# Designing a minibinder against ribonuclease P protein component 1

The target is ribonuclease P protein component 1 from unclassified Candidatus Bathyarchaeota.

Target sequence: MNITPFDITKNEFIGLDVRISKSHNKQLIGMSGRIIDETRNTLMLRQGSKMIRIPKDIVHLNMSIPFGKMIEVDGRSIVARPEDRIKMRVRRW

Starting binder sequence: SEELRREVGLELRDLWDEAVEAKERGEMKVYLSKETAEELRDFFRSIPREMFSNPKVLRSFAIVFALLPPGSKYRKRGMEALARLQ

This is the structural model for those sequences.
Amino acid sequence: MNITPFDITKNEFIGLDVRISKSHNKQLIGMSGRIIDETRNTLMLRQGSKMIRIPKDIVHLNMSIPFGKMIEVDGRSIVARPEDRIKMRVRRW
Amino acid sequence: SEELRREVGLELRDLWDEAVEAKERGEMKVYLSKETAEELRDFFRSIPREMFSNPKVLRSFAIVFALLPPGSKYRKRGMEALARLQ
């Protein structure tokens, strides 16, 4: 995926490689893939020729970010964020 | 422009430092471990100043600020800074 300043906050997770490191659904643990789409509550992962949809709030992800950096992400941190889309109306704090 | 990108990148590095300090003081609840937050802080501190205009650096900031709570002033400020690049 090409990253431009315009797209930098709109599609921040698309294209990242992830592996599920923890889940209450043990069938998910160890699954890996590349994030190709995202809804409010789910990620779509591509695994070779197939795609799977994963609920964000039941997983922890090992996520690869640029420069080969790996981080552990609790999937609840990316669920249901009203301002995580590129909505340009910003409130002061 | 490259100048604006570098300015924004350096601003984001300093903002992440502030966010980590706030988390350490208990002022912000996040689903991010202390270890990961500090590792990212050290990573961003290690980047040469001239590299902060690099799109990969800026994308890394977008990713990590997206991990902060939606109501967090640090997430809002981070996304505001990135939005200046559109």
């Amino acid at each position: 995926m090409n990253i431009t300043p315009f797209d930098i906050t709109k599609n921040e997770f698309i294209g990242l490689d992830v592996r599920i490191s923890k889940s209450h659904n043990k069938q998910l643990i160890g699954m890996s893939g590349r994030i190709i789409d995202e809804t409010r509550n789910t990620l779509m992962l591509r695994q070779g020729s197939k795609m799977i949809r994963i609920p964000k709030d039941i997983v922890h992800l090992n996520m690869s970010i640029p420069f080969g950096k790996m981080i552990e992400v609790d999937g609840r941190s990316i669920v249901a964020r009203p301002e995580d889309r590129i909505k340009m109306r910003v409130r002061r704090w | 422009s490259e100048e604006l990108r570098r300015e924004v990148g350096l601003e984001l590095r300093d903002l992440w430092d502030e966010a980590v300090e706030a988390k350490e003081r208990g002022e912000m609840k996040v689903y991010l471990s202390k270890e990961t937050a500090e590792e990212l802080r050290d990573f961003f501190r290690s980047i040469p100043r001239e590299m902060f205009s690099n799109p990969k650096v800026l994308r890394s900031f977008a990713i990590v600020f997206a991990l902060l709570p939606p109501g967090s002033k640090y997430r809002k400020r981070g996304m505001e800074a990135l939005a200046r690049l559109q």

All structures and binding effects described here are computed estimates that have not been tested by experiment.

## 1. Position 63

The binder's Ile63, in helix 3, sits against the target's Glu12, Phe13, Leu16 and Ile65. What happens with leucine in place of Ile63?

Prediction: The variant ranks far lower, with no reliable bound arrangement. The two side chains are equal in size, so this largely hydrophobic patch probably selects for isoleucine's branching. The starting sequence remains the working design.

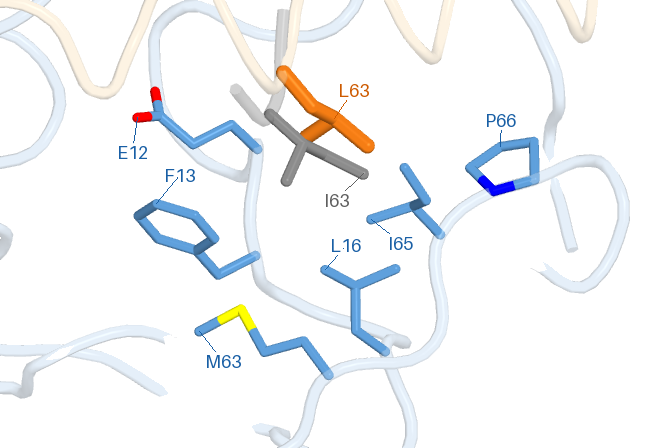
Leucine (new side chain, orange) in place of Ile63 (old, gray), with target residues in blue, including Glu12, Phe13, Leu16 and Ile65. Throughout, dashed lines are the polar contacts of just the one model drawn; a bond that most other predictions lack is treated as absent in the text.

## 2. Position 67

One turn along, the binder's Leu67 touches the target's Phe13 and Val73. How does aspartate in place of Leu67 fare?

Prediction: Modeled binding is greatly reduced, and the binder cannot be placed with confidence. Burying a charge against nonpolar side chains is the likely cost. Leu67 stays.

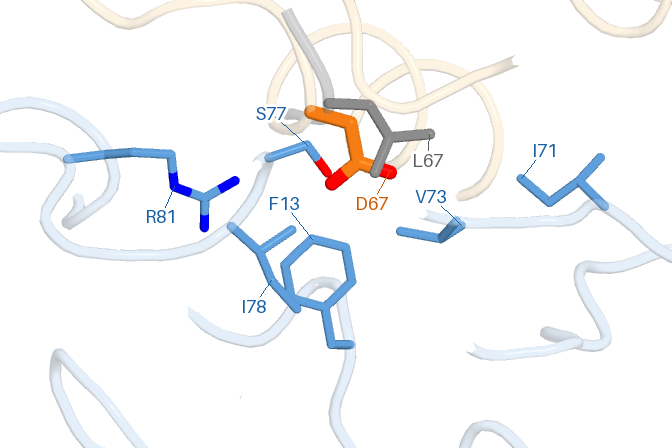
Aspartate in place of Leu67, overlaid on the earlier pose, with target Phe13 and Val73.

## 3. Position 75

The binder's Arg75, in helix 4, lies near the target's Arg81. What follows from leucine in place of Arg75?

Prediction: The substitution is predicted to boost binding and enters the working design. Leu75 only grazes the target's Met88. Elsewhere, binder Ile47 meets target Phe67, while target Pro66 gains a contact with binder Ile63 and a backbone hydrogen bond with binder Ser60. Relief of charge repulsion may help this particular design settle.

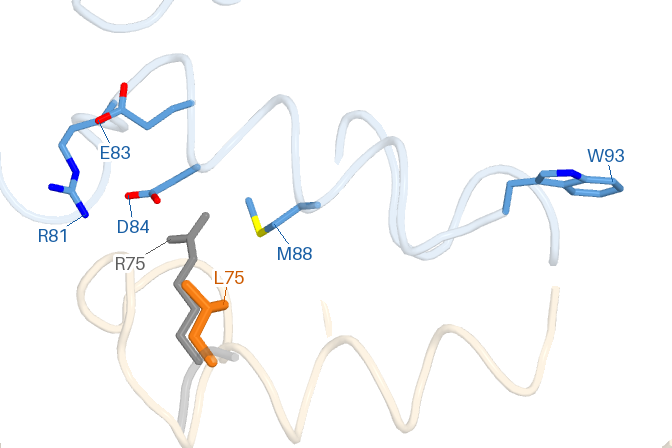
Leucine in place of Arg75, with target Arg81 and Met88.

## 4. Position 59

The binder's Arg59, in helix 3, hydrogen-bonds to the target's backbone at Glu12 and Ile14 and touches its Pro66. What does tyrosine in place of Arg59 do?

Prediction: This variant ranks lower, so Arg59 stays. Tyrosine touches the target's Glu12, Leu16 and Pro66 but keeps only the Glu12 hydrogen bond. The binder shifts, losing its Ser60 hydrogen bond too. A single hydroxyl probably cannot replace arginine's several donors.

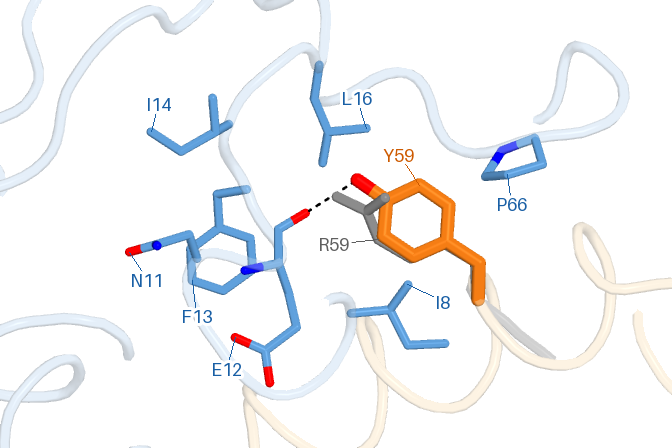
Tyrosine in place of Arg59, with target Glu12, Ile14, Leu16 and Pro66.

## 5. Positions 64 and 79

Binder Val64, in helix 3, brushes target Ile65, and binder Met79, in helix 4, rests on target Thr9. What about alanine in place of Val64 and isoleucine in place of Met79?

Prediction: Computed binding is improved, and both substitutions carry forward. Ala64 makes no lasting contact, while Ile79 reaches the target's Ile86 as well as Thr9. Binder Thr36 gains target Ile71, though binder Glu39 loses its salt bridge to target Lys69. New hydrophobic packing may help, but neither substitution can be credited alone.

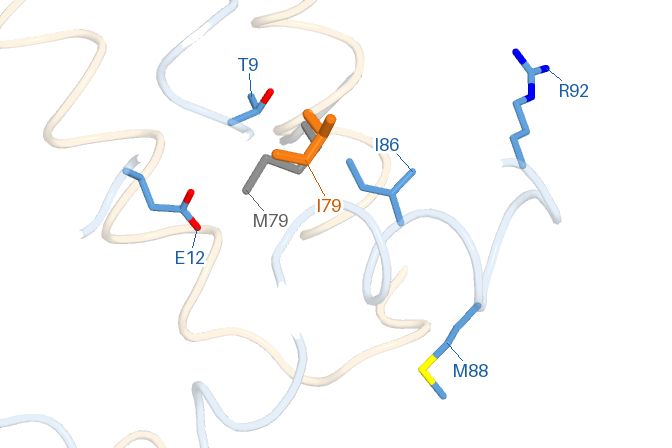
Isoleucine in place of Met79, with target Thr9 and Ile86.

## 6. Positions 62, 70 and 86

Binder Ala62, in helix 3, touches target Ile8. The binder's loop residue Pro70 skims target Arg85 and Met88, and its terminal Gln86 has no regular partner. How do isoleucine in place of Ala62, alanine in place of Pro70 and asparagine in place of Gln86 fare?

Prediction: Modeled binding is essentially unchanged, and none is kept. Ile62 adds target Ile3, Ala70 rests on target Arg85, and Asn86 brushes the target's N-terminal stretch. Losses at the binder's Ile63 and Ile79 may offset these gains.

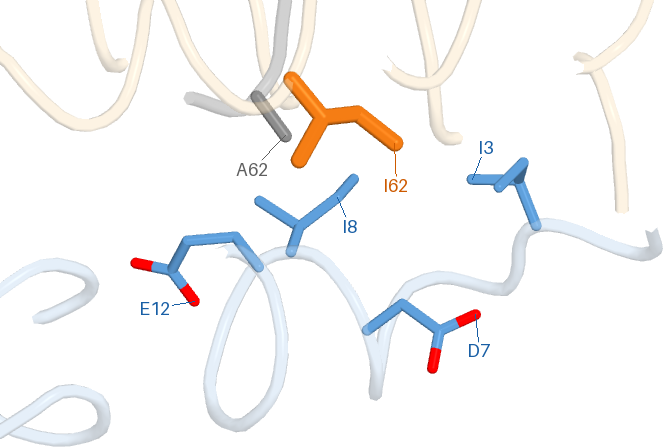
Isoleucine in place of Ala62, with target Ile3 and Ile8.

## 7. Positions 36 and 58

Binder Thr36, in helix 2, touches the target's Ile71 and hydrogen-bonds to its Glu72 backbone. Binder Leu58, in helix 3, grazes target Ile8. What comes of isoleucine in place of Thr36 and tyrosine in place of Leu58?

Prediction: The pair is predicted to impair binding and is dropped. Ile36 keeps the packing but loses the hydrogen bond, and Tyr58 finds no stable partner. Losing threonine's hydroxyl is a plausible cause, although that change is not isolated.

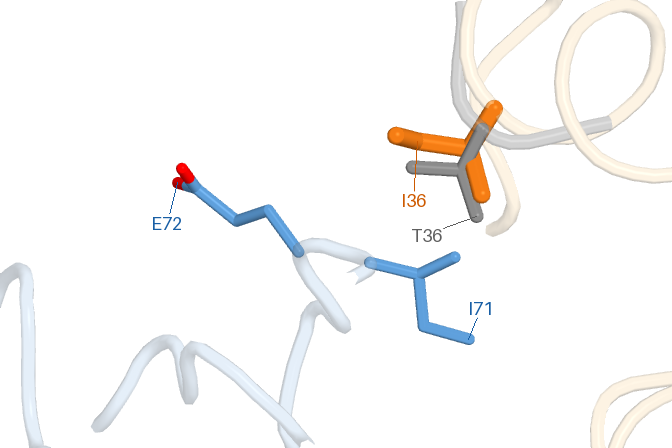
Isoleucine in place of Thr36, with target Ile71 and Glu72.

## 8. Position 56

The binder's Lys56, early in helix 3, lies against the target's Pro66 and Phe67. How does aspartate in place of Lys56 compare?

Prediction: It ranks lower, and Lys56 stays. Aspartate is shorter and oppositely charged, yet touches the same two residues, so the contacts leave the result unexplained.

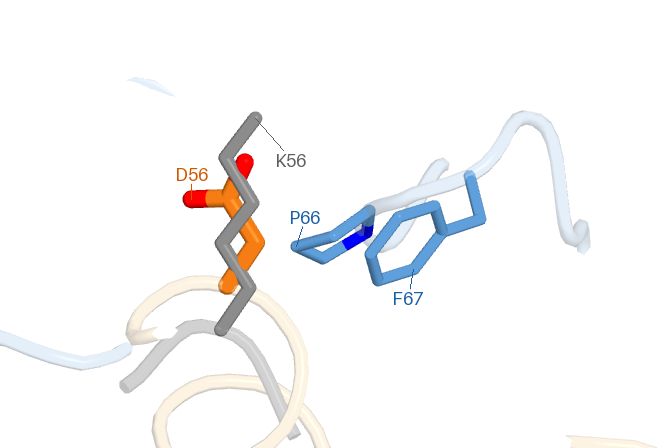
Aspartate in place of Lys56, with target Pro66 and Phe67.

## 9. Positions 31, 43 and 67

The binder's loop residue Tyr31 covers target Asp74, Arg76 and Ser77. Its Phe43, in helix 2, meets target Phe67 and Lys69, and its Leu67 meets target Val73. What happens with aspartate in place of Tyr31, tyrosine in place of Phe43 and tyrosine in place of Leu67?

Prediction: Expected binding is sharply reduced, no dependable complex emerges, and all three are discarded. Removing a ring and adding hydroxyls at nonpolar contacts could each contribute.

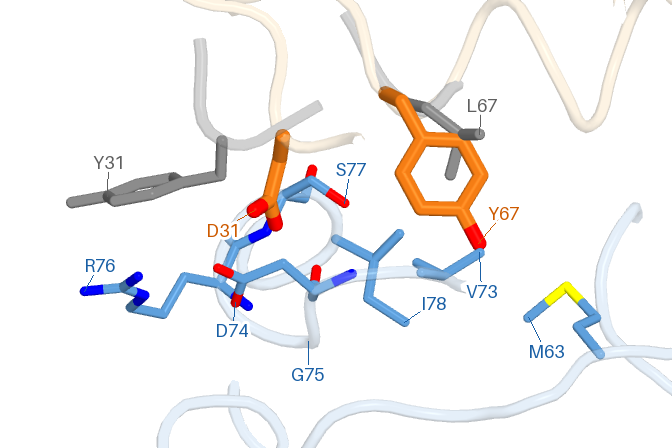
Tyrosine in place of Leu67 and aspartate in place of Tyr31, overlaid on the earlier pose, with target Val73, Asp74, Arg76 and Ser77.

## 10. Positions 31 and 75

Binder Tyr31 spans target Asp74, Arg76 and Ser77, while binder Leu75 just reaches target Arg85. What about tryptophan in place of Tyr31 and methionine in place of Leu75?

Prediction: The variant ranks far lower and is set aside. Trp31 retains only target Ser77, Met75 grazes target Arg81, and binder Thr36 loses its hydrogen bond. The larger ring may fit poorly, though methionine could share responsibility.

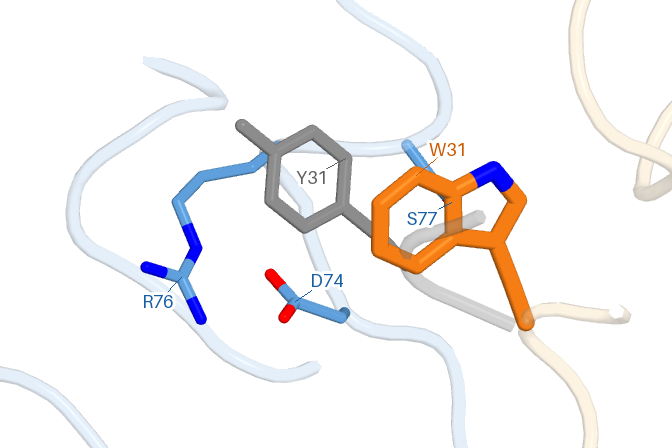
Tryptophan in place of Tyr31, with target Asp74, Arg76 and Ser77.

## 11. Position 31

With those same three target residues beside the binder's tyrosine, what does serine in place of Tyr31 do alone?

Prediction: Serine is predicted to diminish binding, so Tyr31 stays. Ser31 reaches only target Ser77, and binder Lys56 loses target Pro66. A hydroxyl without the ring's reach appears insufficient.

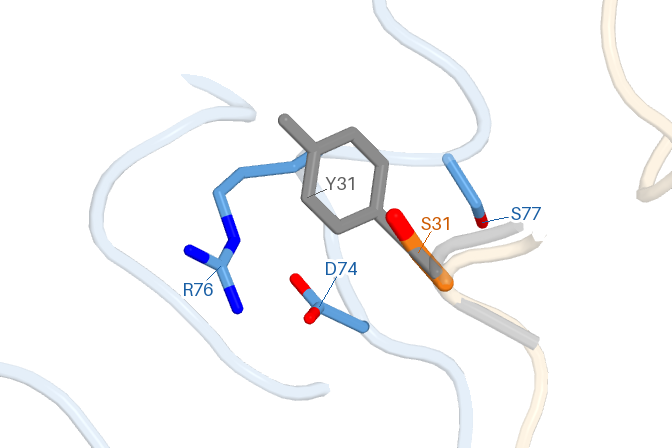
Serine in place of Tyr31, with target Asp74, Arg76 and Ser77.

## 12. Positions 39 and 79

Binder Glu39, in helix 2, skims target Lys69, Met70 and Ile71, and binder Ile79 touches target Thr9 and Ile86. What follows from leucine in place of Glu39 and serine in place of Ile79?

Prediction: The ranking hardly moves, and the working design stands. Leu39 makes only glancing contacts, and Ser79 keeps target Ile86 but loses Thr9. Both positions seem tolerant, unless their effects cancel.

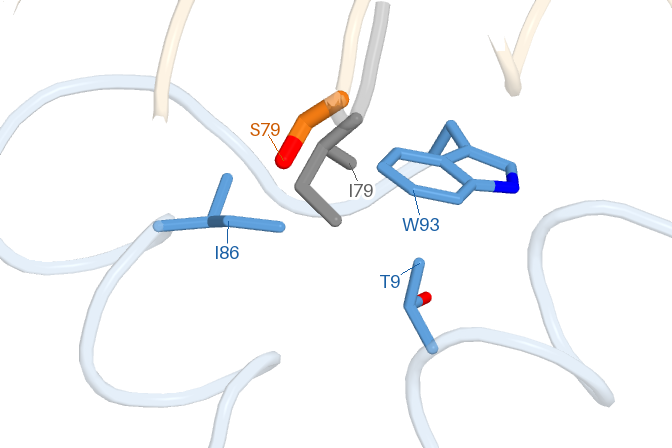
Serine in place of Ile79, with target Thr9 and Ile86.

## 13. Positions 56, 58 and 66

Along the binder's helix 3, Lys56 meets target Pro66 and Phe67, Leu58 brushes target Ile8, and Ala66 touches target Glu12 and Phe13. How do glutamate in place of Lys56, tryptophan in place of Leu58 and leucine in place of Ala66 fare?

Prediction: Computed binding is about the same, and none is adopted. Glu56 keeps both partners, Trp58 has no consistent one, and Leu66 adds target Thr9. Negative charge at binder position 56 thus seems acceptable, at least in this combination.

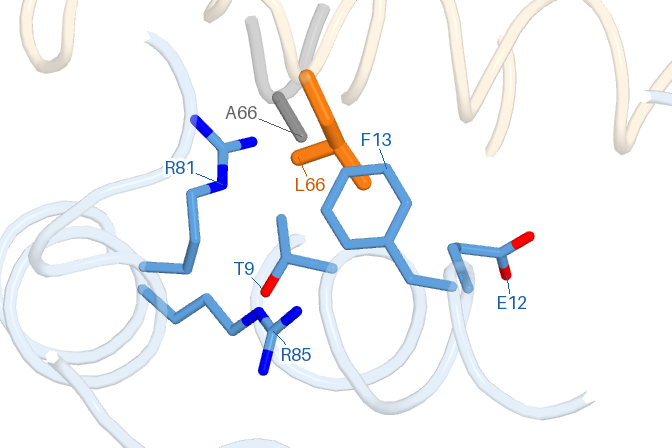
Leucine in place of Ala66, with target Thr9, Glu12 and Phe13.

## 14. Position 38

The binder's Glu38, in helix 2, has no sustained contact with the target. What does arginine in place of Glu38 do?

Prediction: Modeled binding is effectively unchanged, and Glu38 stays. Arginine finds no partner either, probably leaving the reversed charge too distant to matter.

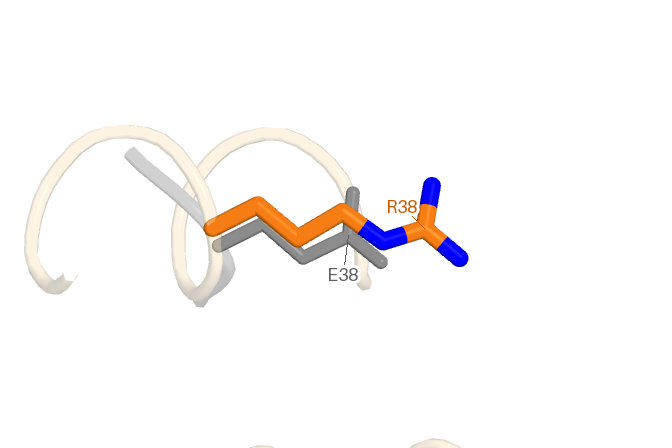
Arginine in place of Glu38, with no target residue near enough to draw.

## 15. Positions 51, 52 and 75

In a binder loop, Met51 touches target Phe67 while Phe52 lacks a regular partner. Binder Leu75 grazes target Arg85. What comes of glutamate in place of Met51, leucine in place of Phe52 and phenylalanine in place of Leu75?

Prediction: The variant ranks higher and becomes the working design. Glu51 still touches target Phe67, now joined by binder Ile47 and Asn54, and binder Ser60 gains target Ile65. Neither Leu52 nor Phe75 steadily engages the target. The loop may wrap target Phe67 more closely, but which substitution matters is unresolved.

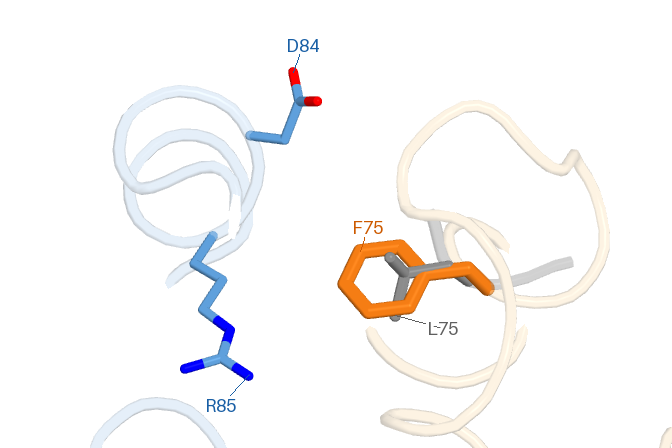
Phenylalanine in place of Leu75, with target Asp84 and Arg85.

## 16. Position 43

The binder's Phe43 now contacts the target's Ile65, Phe67 and Lys69. How does leucine in place of Phe43 compare?

Prediction: Expected binding is reduced, so Phe43 stays. Leucine keeps only target Lys69, and the binder's Ile47, Glu51 and Asn54 all lose target Phe67. The binder's aromatic ring probably organizes this cluster.

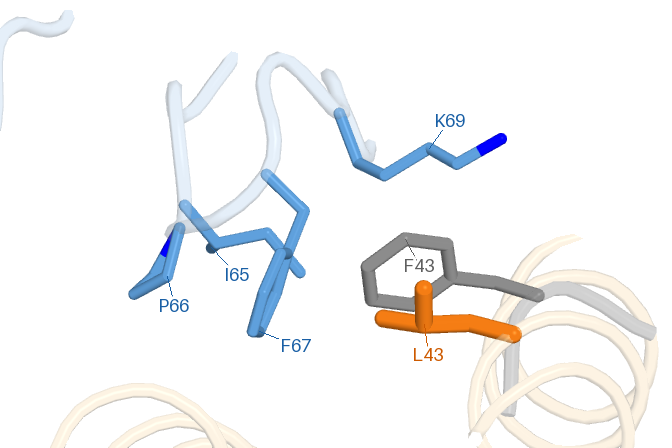
Leucine in place of Phe43, with target Ile65, Phe67 and Lys69.

## 17. Positions 66 and 75

Binder Ala66 rests on target Glu12 and Phe13, while binder Phe75 has no lasting contact. What happens with serine in place of Ala66 and arginine in place of Phe75?

Prediction: The variant ranks about level and is not kept. Ser66 hydrogen-bonds to target Glu12 but loses Phe13. Arg75 has no steady partner, suggesting that arginine's earlier cost depended on its surroundings or is offset here.

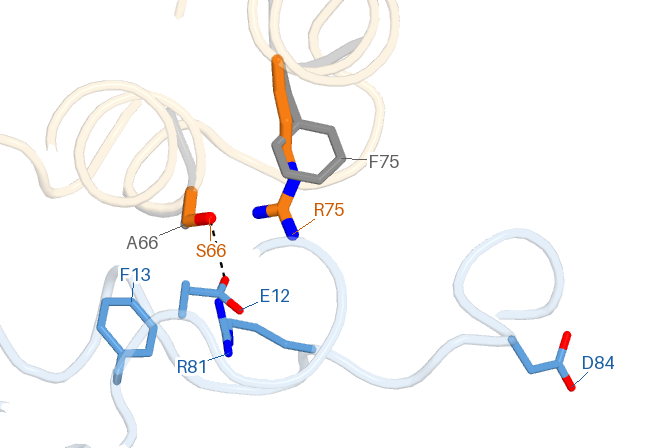
Serine in place of Ala66 and arginine in place of Phe75, with target Glu12, Phe13, Arg81 and Asp84.

## 18. Position 36

Binder Thr36 still touches the target's Ile71 and bonds to its Glu72 backbone. What does tyrosine in place of Thr36 do?

Prediction: It is predicted to impair binding severely, and Thr36 stays. Tyrosine touches both residues without the hydrogen bond. Binder Tyr31 loses target Asp74 and Arg76, and binder Phe43 loses target Ile65, suggesting that the added bulk also disturbs neighboring contacts.

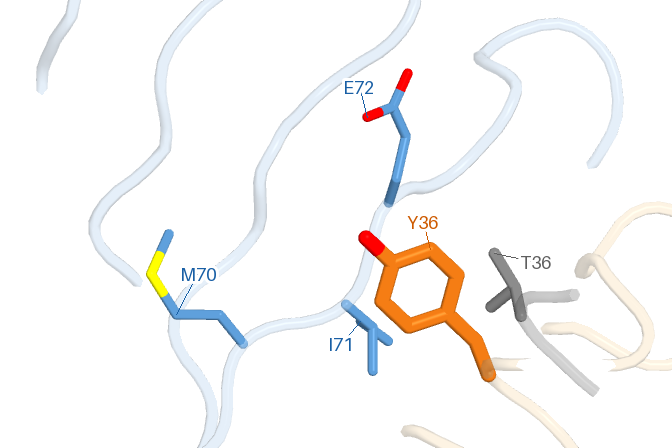
Tyrosine in place of Thr36, with target Met70, Ile71 and Glu72.

## What the predictions favor

The best design is variant 15, which ranks far higher than the start and carries the new residues Glu51, Leu52, Ala64, Phe75 and Ile79.

Final binder sequence: SEELRREVGLELRDLWDEAVEAKERGEMKVYLSKETAEELRDFFRSIPREELSNPKVLRSFAIAFALLPPGSKYFKRGIEALARLQ

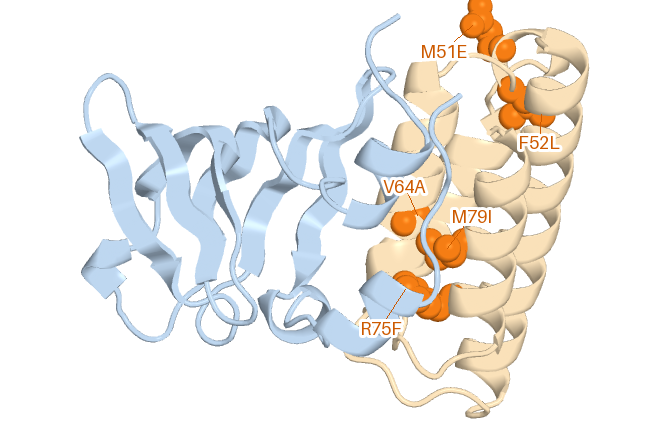
The final complex, with the target pale blue, the binder pale orange and side chains that differ from the start as orange spheres.

The predictions favor closely fitted hydrophobic side chains at the center: isoleucine at binder position 63 against target Phe13, Leu16 and Ile65, leucine at binder position 67 against target Val73, and phenylalanine at binder position 43, joining the adjacent loop around target Phe67. Around these, they favor the binder's Arg59 and Thr36 for hydrogen bonds to the target's backbone, and its Tyr31 for spanning target Asp74, Arg76 and Ser77.

Binder positions 38, 39, 66 and 79 appear more forgiving, and position 75 needs no firm contact, though a positive charge close to target Arg81 may be costly. The predictions argue against altered branching at binder position 63, a buried charge at 67, a smaller aliphatic side chain at 43, aspartate at 56, replacing tyrosine at 31, and giving up the hydrogen bonds at 36 or 59.